Scientist: The target is a carbohydrate isomerase, and the site is a patch of strands and neighbouring loops. The binder is a 76-residue minibinder.

Target sequence: MSLYVIVAVRKESVSGHIAYVRLGQAVRGVPGWISEPMTAAASEVVELIKGGAEVETAISVDGLTVASRAVRVLVDDDGREHLASAPVPSSTQHTLFDLPEF

Starting binder: DKNNKIYHTIFPFNISGREKLFIGPELKSEEELEEYAKKVVKAIYKIMLEENGEVDEKEFKELVKELERKVELLKQ

A model of the two together, with the target as the first chain:
């Protein structure tokens, strides 16, 4: 079974929400990408999560990219669905919003 | 130019029961792979300190041996 990994983001300039991601596909325990990161709309990732797929975001540890935080769908006050990282108390500053932008 | 690239490395580890996946940049030589691996060792240590409050020496040594095996597989 595969895992989806977000490695980069493009934010919408007005709202600051994630509009696009670089989304790769890997298998736990197997080196290499099954599918190298490609651009996907945030709405596509929302649908993957709602369909039960595992999606993780990378964090930076001493300049290294480490995927360890689940990506969740949040519903804001407007009822719109957006991507966010699950809270991790020890690394609250290293969220999906902190990924490299493209 | 596929002959000029070693593909992106992905190093999965279970660190004290938590899954971590190290996603490497494009690495183009064994020298770059070895330098990346040294950084991964340091990052594993830092993750253990931050998340556990201490470093279990036995677990750390086992993780380093696991990393060394992953690196050798990529060199093949």
């Amino acid at each position: 079974m595969s895992l989806y990994v977000i490695v980069a983001v493009r934010k919408e300039s007005v709202s600051g929400h994630i509009a696009y991601v670089r989304l790769g596909q890997a298998v736990r325990g197997v080196p290499g990408w099954i599918s190298e990161p490609m651009t996907a709309a945030a709405s596509e990732v929302v649908e993957l999560i709602k369909g039960g797929a595992e999606v993780e975001t990378a964090i930076s540890v001493d300049g290294l990219t480490v995927a360890s935080r689940a990506v969740r769908v949040l519903v804001d006050d407007d009822g719109r669905e957006h991507l966010a990282s699950a809270p991790v108390p020890s690394s609250t500053q290293h969220t999906l919003f902190d990924l490299p932008e493209f | 130019d596929k002959n000029n690239k070693i593909y992106h490395t992905i190093f999965p580890f279970n660190i004290s029961g938590r899954e971590k996946l190290f996603i490497g940049p494009e690495l183009k030589s064994e020298e770059e792979l070895e330098e990346y691996a040294k950084k991964v060792v340091k990052a594993i240590y830092k993750i253990m300190l931050e998340e556990n409050g201490e470093v279990d020496e036995k677990e750390f040594k086992e993780l380093v041996k696991e990393l060394e095996r992953k690196v050798e597989l990529l060199k093949q």

Colleague: Every structure and outcome here is a computed estimate, not a measurement. The starting binder has no reliably predicted position on the target. Each variant is made from and compared with the best design so far, and only improvements carry forward.

Scientist: What do the binder edits His8Arg and Leu21Pro do together?

Colleague: They give a poorer predicted binder. Proline may disrupt the second strand, where position 21 sits, but neither design docks convincingly, so contacts offer no explanation.

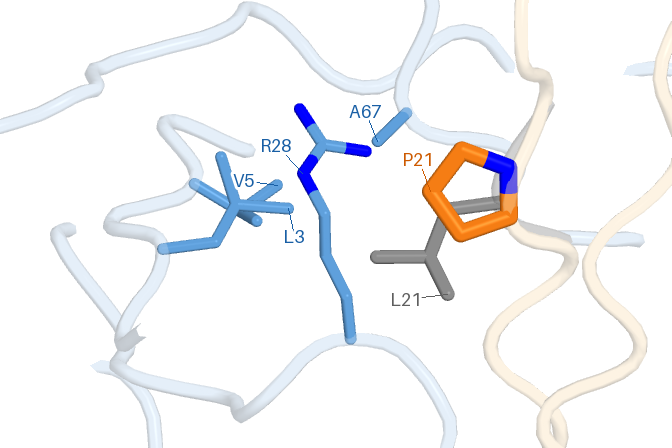
Leu21Pro, with the old side chain gray and the new orange, beside target Leu3, Val5, Arg28 and Ala67 in blue. Each close-up shows one of several predicted models, with close polar atoms joined by dashes; the text goes by what most predictions agree on, which may be fewer bonds.

Scientist: And Ile10Asn, in a loop?

Colleague: That is predicted to be advantageous, and it is kept. The binder now settles into place, with Asn10 hydrogen-bonding to the backbone of target Val27, Val30 and Gly32 and resting against Val30 and Pro31. An amide can satisfy exposed backbone groups, which isoleucine's hydrocarbon side chain cannot.

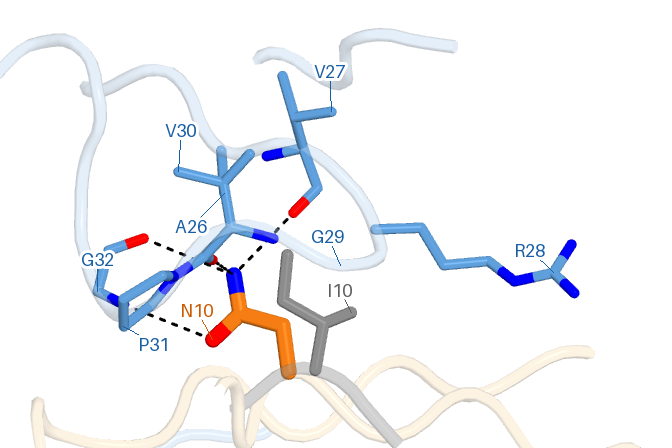
Ile10Asn beside target Ala26 through Gly32, with the old binder overlaid on the new pose.

Scientist: What about Ile23Asn, in another loop?

Colleague: It is expected to be a far weaker binder. Ile23 nestles among target Val5, Ala26, Gly32, Trp33 and Thr65, pairing backbones with Thr65. With asparagine the docking becomes uncertain, probably because this largely nonpolar pocket suits an amide poorly.

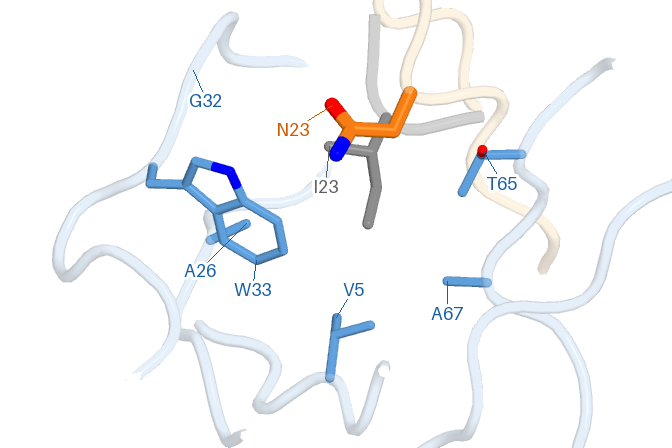
Ile23Asn among target Val5, Ala26, Trp33 and Thr65.

Scientist: How does Asn10Asp fare?

Colleague: It is predicted to be tolerated, without gain, so Asn10 stays. Aspartate trades asparagine's hydrogen bonds for one to the backbone of target Gly29, and binder Glu51 loses its bond to target Ser90. The target loop apparently accepts another small polar partner.

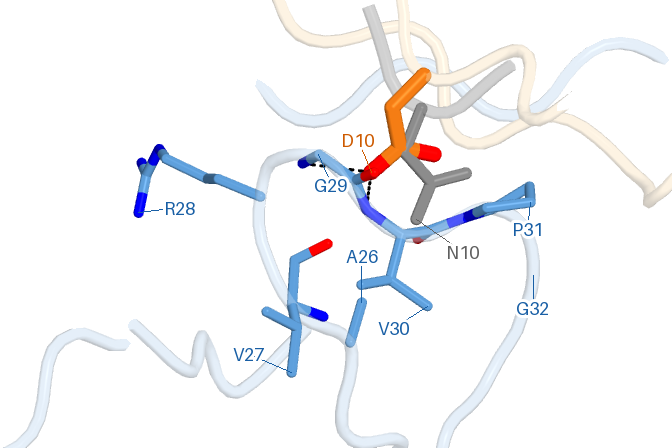
Asn10Asp beside target Val27, Gly29, Val30 and Gly32.

Scientist: Suppose Pro12Ile comes with Ile23Val?

Colleague: The pair is predicted to be damaging. Position 12, in the first strand, still meets target Arg28, while valine keeps target Trp33 and Thr65 but loses Val5, Ala26 and Gly32. An underfilled pocket is plausible, though neither edit is isolated.

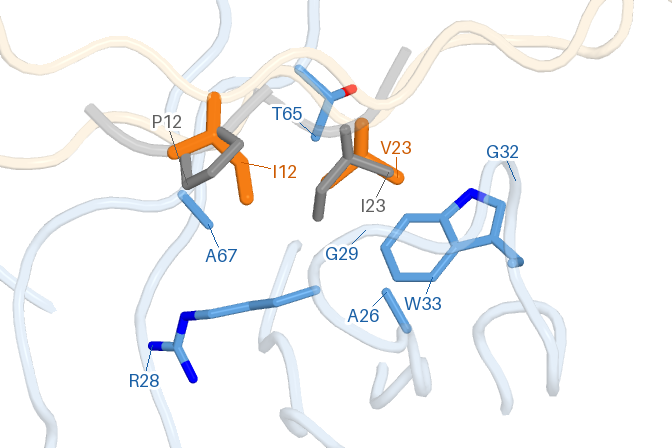
Ile23Val and Pro12Ile with target Ala26, Arg28, Trp33 and Thr65.

Scientist: And Asn10Val with Pro12Tyr?

Colleague: This variant is a poorer predicted binder. Neither new residue holds a steady contact, so Asn10's hydrogen bonds and Pro12's packing against target Arg28 both disappear. Either loss could matter.

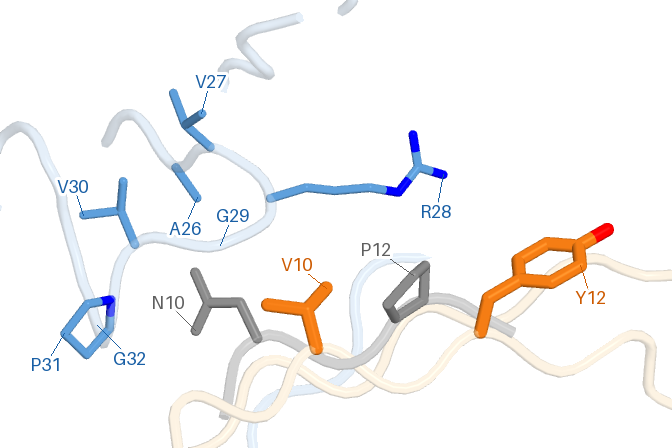
Asn10Val and Pro12Tyr beside target Ala26 through Gly32.

Scientist: What happens with Lys42His, in the first helix?

Colleague: Predicted binding is about unchanged, and Lys42 stays. Both residues merely graze target Asp62, suggesting a peripheral position.

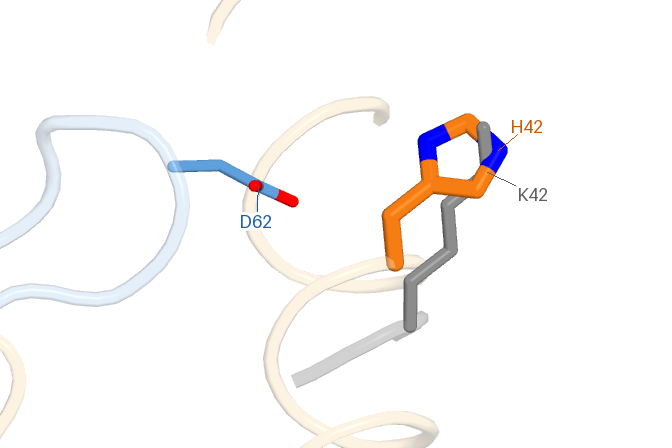
Lys42His near target Asp62.

Scientist: How about Lys20Phe with Glu51Gln?

Colleague: That is expected to be a stronger binder, and both edits carry forward. In the second strand, Phe20 lies against target Val66 and Ser68 as lysine did, perhaps suiting the valine better, while binder Arg18 and Glu19 gain hydrogen bonds to target Ser68. In the helix, position 51 now only brushes target Ser90, and binder Ile47 loosens from target Val61 and Val66. The credit cannot be divided.

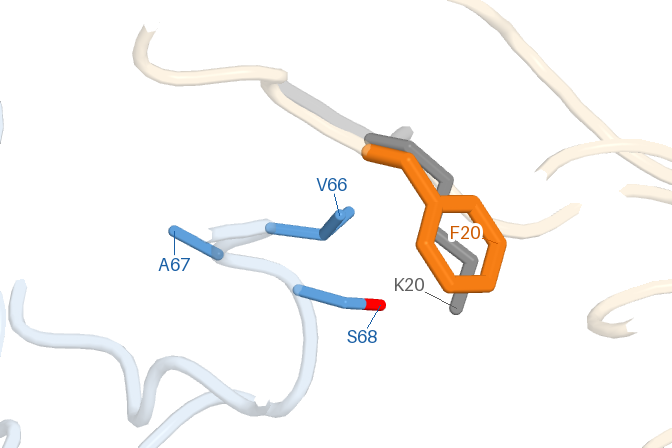
Lys20Phe beside target Val66, Ala67 and Ser68.

Scientist: What does Ile23Phe do?

Colleague: It is predicted to be damaging. The ring stays in the pocket, exchanging target Gly32 for Ala67, but hydrogen bonds from binder Gly24 to target Gly32 and binder His8 to target Gly29 vanish. Despite new packing elsewhere, the bulk may displace neighbouring loops.

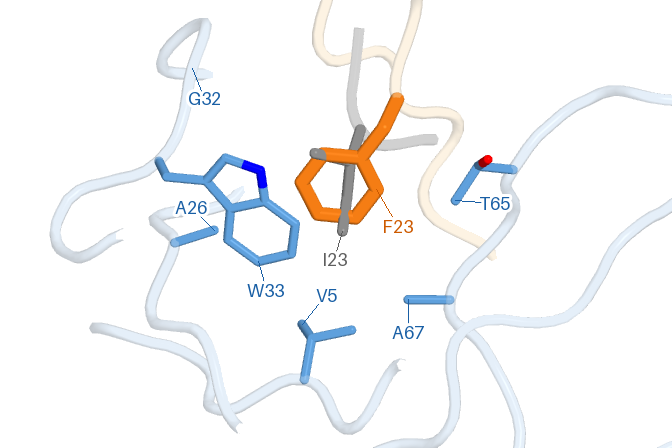
Ile23Phe among target Val5, Gly32, Trp33 and Ala67.

Scientist: And going back with Asn10Ile?

Colleague: A far weaker binder is expected. The binder no longer has a dependable placement, which suggests that asparagine's hydrogen bonds to the target backbone anchor it.

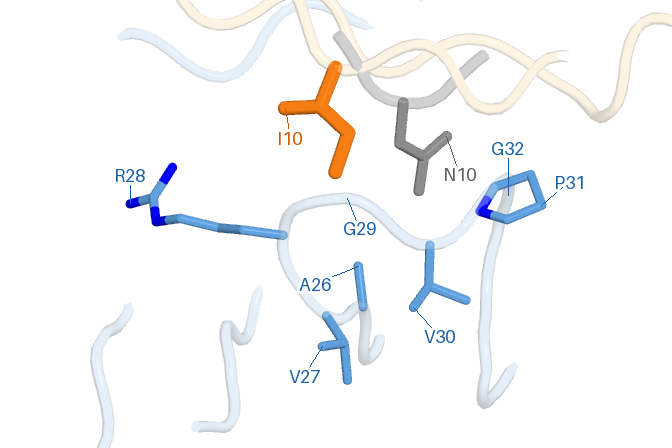
Asn10Ile beside target Val27, Val30, Pro31 and Gly32.

Scientist: What of Ile47Tyr and Glu50Ala, in the first helix?

Colleague: Together they are predicted to be severely damaging. Tyrosine reaches target Ile59 instead of skimming Val61 and Val66, and alanine gives up glutamate's hydrogen bond and packing with target His94. Binder Lys46 also leaves target Val61. Added bulk, a missing polar partner or both may unsettle the helix.

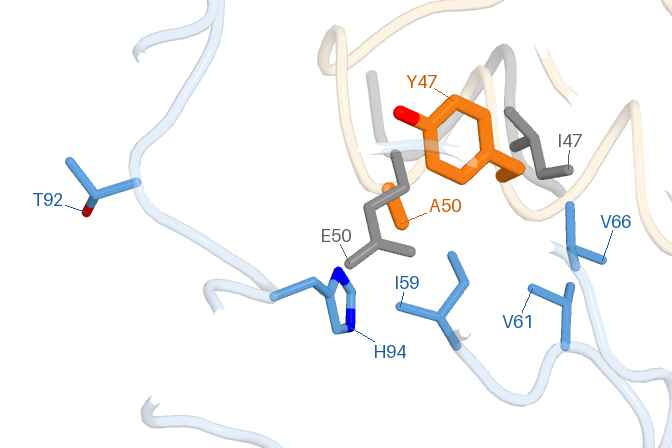
Glu50Ala and Ile47Tyr with target Ile59, Val61, Val66 and His94.

Scientist: How does the loop edit His8Gly fare?

Colleague: It gives a better predicted binder and is kept. Histidine's packing and hydrogen bond with target Gly29 give way to a faint contact with Pro31, so contacts don't explain the gain. Glycine may let the loop around binder Asn10 adopt a more comfortable shape.

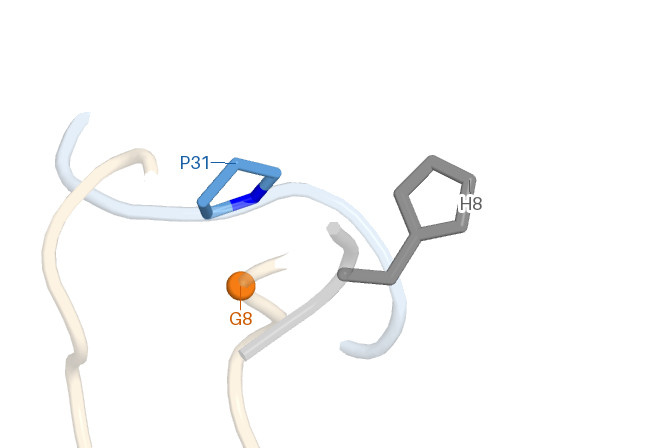
His8Gly near target Pro31, with the old binder overlaid on the new pose.

Scientist: And Tyr45Lys with Glu54Lys?

Colleague: They are predicted to be neutral, and neither is kept. Helix position 45 and loop position 54 make no lasting target contact before or after.

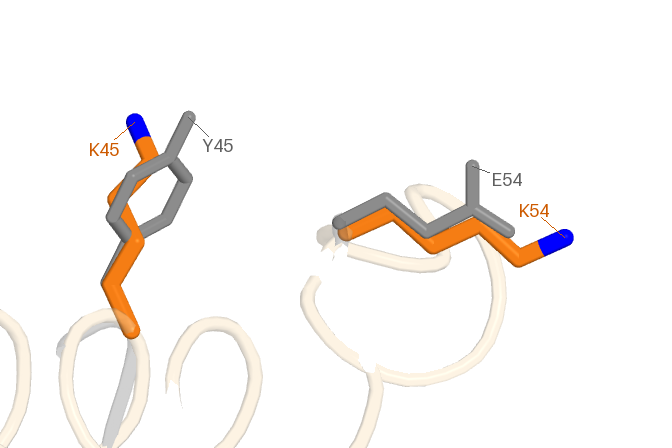
Tyr45Lys and Glu54Lys, with no target residue close enough to draw.

Scientist: What about Gly8Phe with Asn10Ile?

Colleague: That is a much poorer predicted binder. Phe8, like glycine, hardly reaches the target. Ile10 leans on target Gly32 and Trp33 without asparagine's hydrogen bonds, and the bonds to target Ser68 also go. Asn10Ile could account for this, leaving phenylalanine's effect unclear.

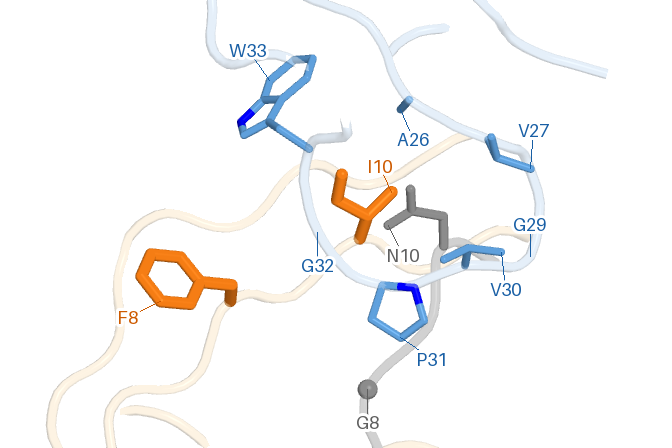
Asn10Ile and Gly8Phe beside target Pro31, Gly32 and Trp33.

Scientist: Suppose Glu54Lys comes with Lys65Glu, in the second helix?

Colleague: The combination is predicted to be advantageous, and both are kept. Neither position steadily contacts the target, before or after. Elsewhere, binder Thr9 and Asn10 gain backbone hydrogen bonds to target Val30 and Gly29, respectively, and Asn10 gains packing against target Arg28. Any benefit from the charge reversals seems indirect, and its mechanism is unclear.

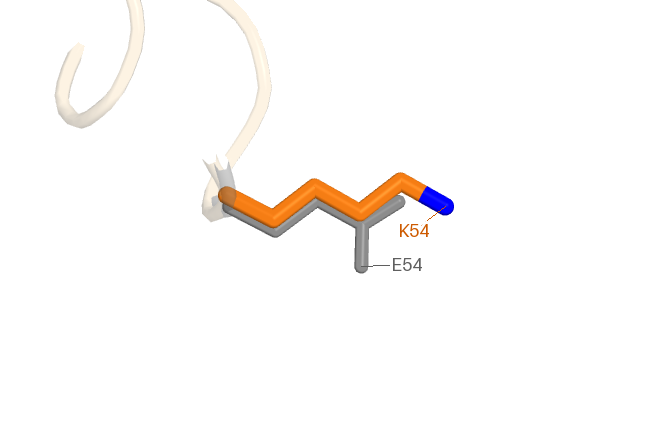
Glu54Lys, with no target residue close enough to draw.

Scientist: And Gly8Ser with Asn10Ile?

Colleague: This variant is expected to be a much weaker binder. Both new residues touch target Pro31, but position 10's hydrogen bonds disappear, as does binder Thr9's bond to target Val30. Packing seems a poor substitute for that network, although serine's share is unknown.

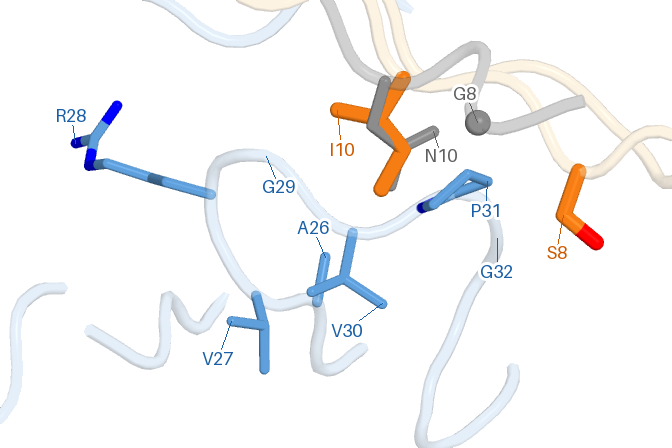
Asn10Ile and Gly8Ser beside target Ala26 through Gly32.

Scientist: What do Arg18Lys and Lys46Glu do?

Colleague: They are predicted to be very damaging. Strand position 18 loses its hydrogen bond to target Ser68 and only grazes Val88 and Ser90. Helix position 46 still meets target Val61, but its salt bridge with Asp62 becomes a close pairing of negative charges. Repulsion probably contributes, though the edits aren't separated.

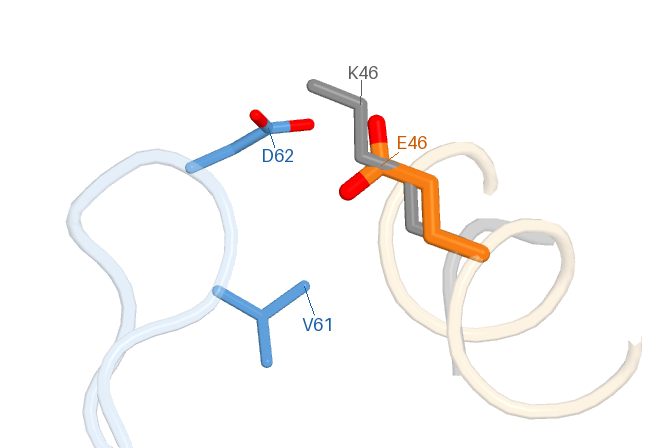
Lys46Glu beside target Val61 and Asp62.

Scientist: Which design is best overall?

Colleague: The one carrying His8Gly, Ile10Asn, Lys20Phe, Glu51Gln, Glu54Lys and Lys65Glu. It is a far better predicted binder than the start, with a confidently modelled interface.

Its sequence: DKNNKIYGTNFPFNISGREFLFIGPELKSEEELEEYAKKVVKAIYKIMLEQNGKVDEKEFKELVEELERKVELLKQ

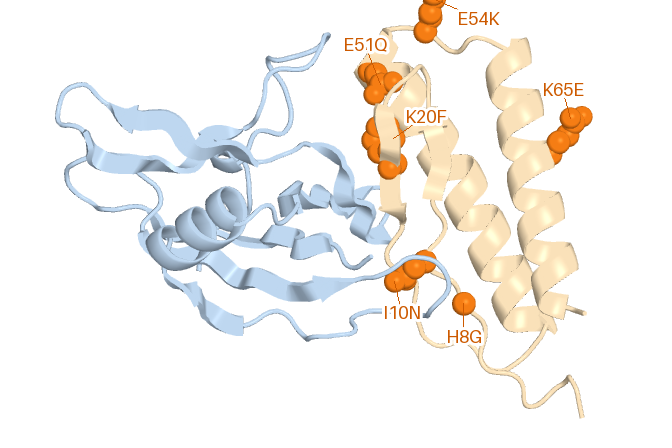
The final complex, with the target pale blue, the binder pale orange and side chains differing from the start as orange spheres.

Scientist: So what does this target want from a binder?

Colleague: The predictions most clearly favor a small polar residue at binder position 10, with asparagine bonding to the target's backbone between Val27 and Gly32, and a medium-sized hydrophobic one at 23, with isoleucine filling the pocket beside target Trp33. Glycine is preferred to histidine at binder position 8.

The remaining support comes from paired edits and modelled contacts. Along the binder's second strand, Arg18 bonds to target Ser68, Phe20 covers target Val66, and Leu21 pairs backbones with target Ala67. Its first helix offers positive Lys46 to target Asp62, nonpolar Ile47 to target Val61, and hydrogen-bonding Glu50 to target His94.

The predictions argue against hydrophobic residues at binder position 10, polar or oversized ones at 23 and, less certainly, a smaller residue at 23 or a negative charge facing target Asp62.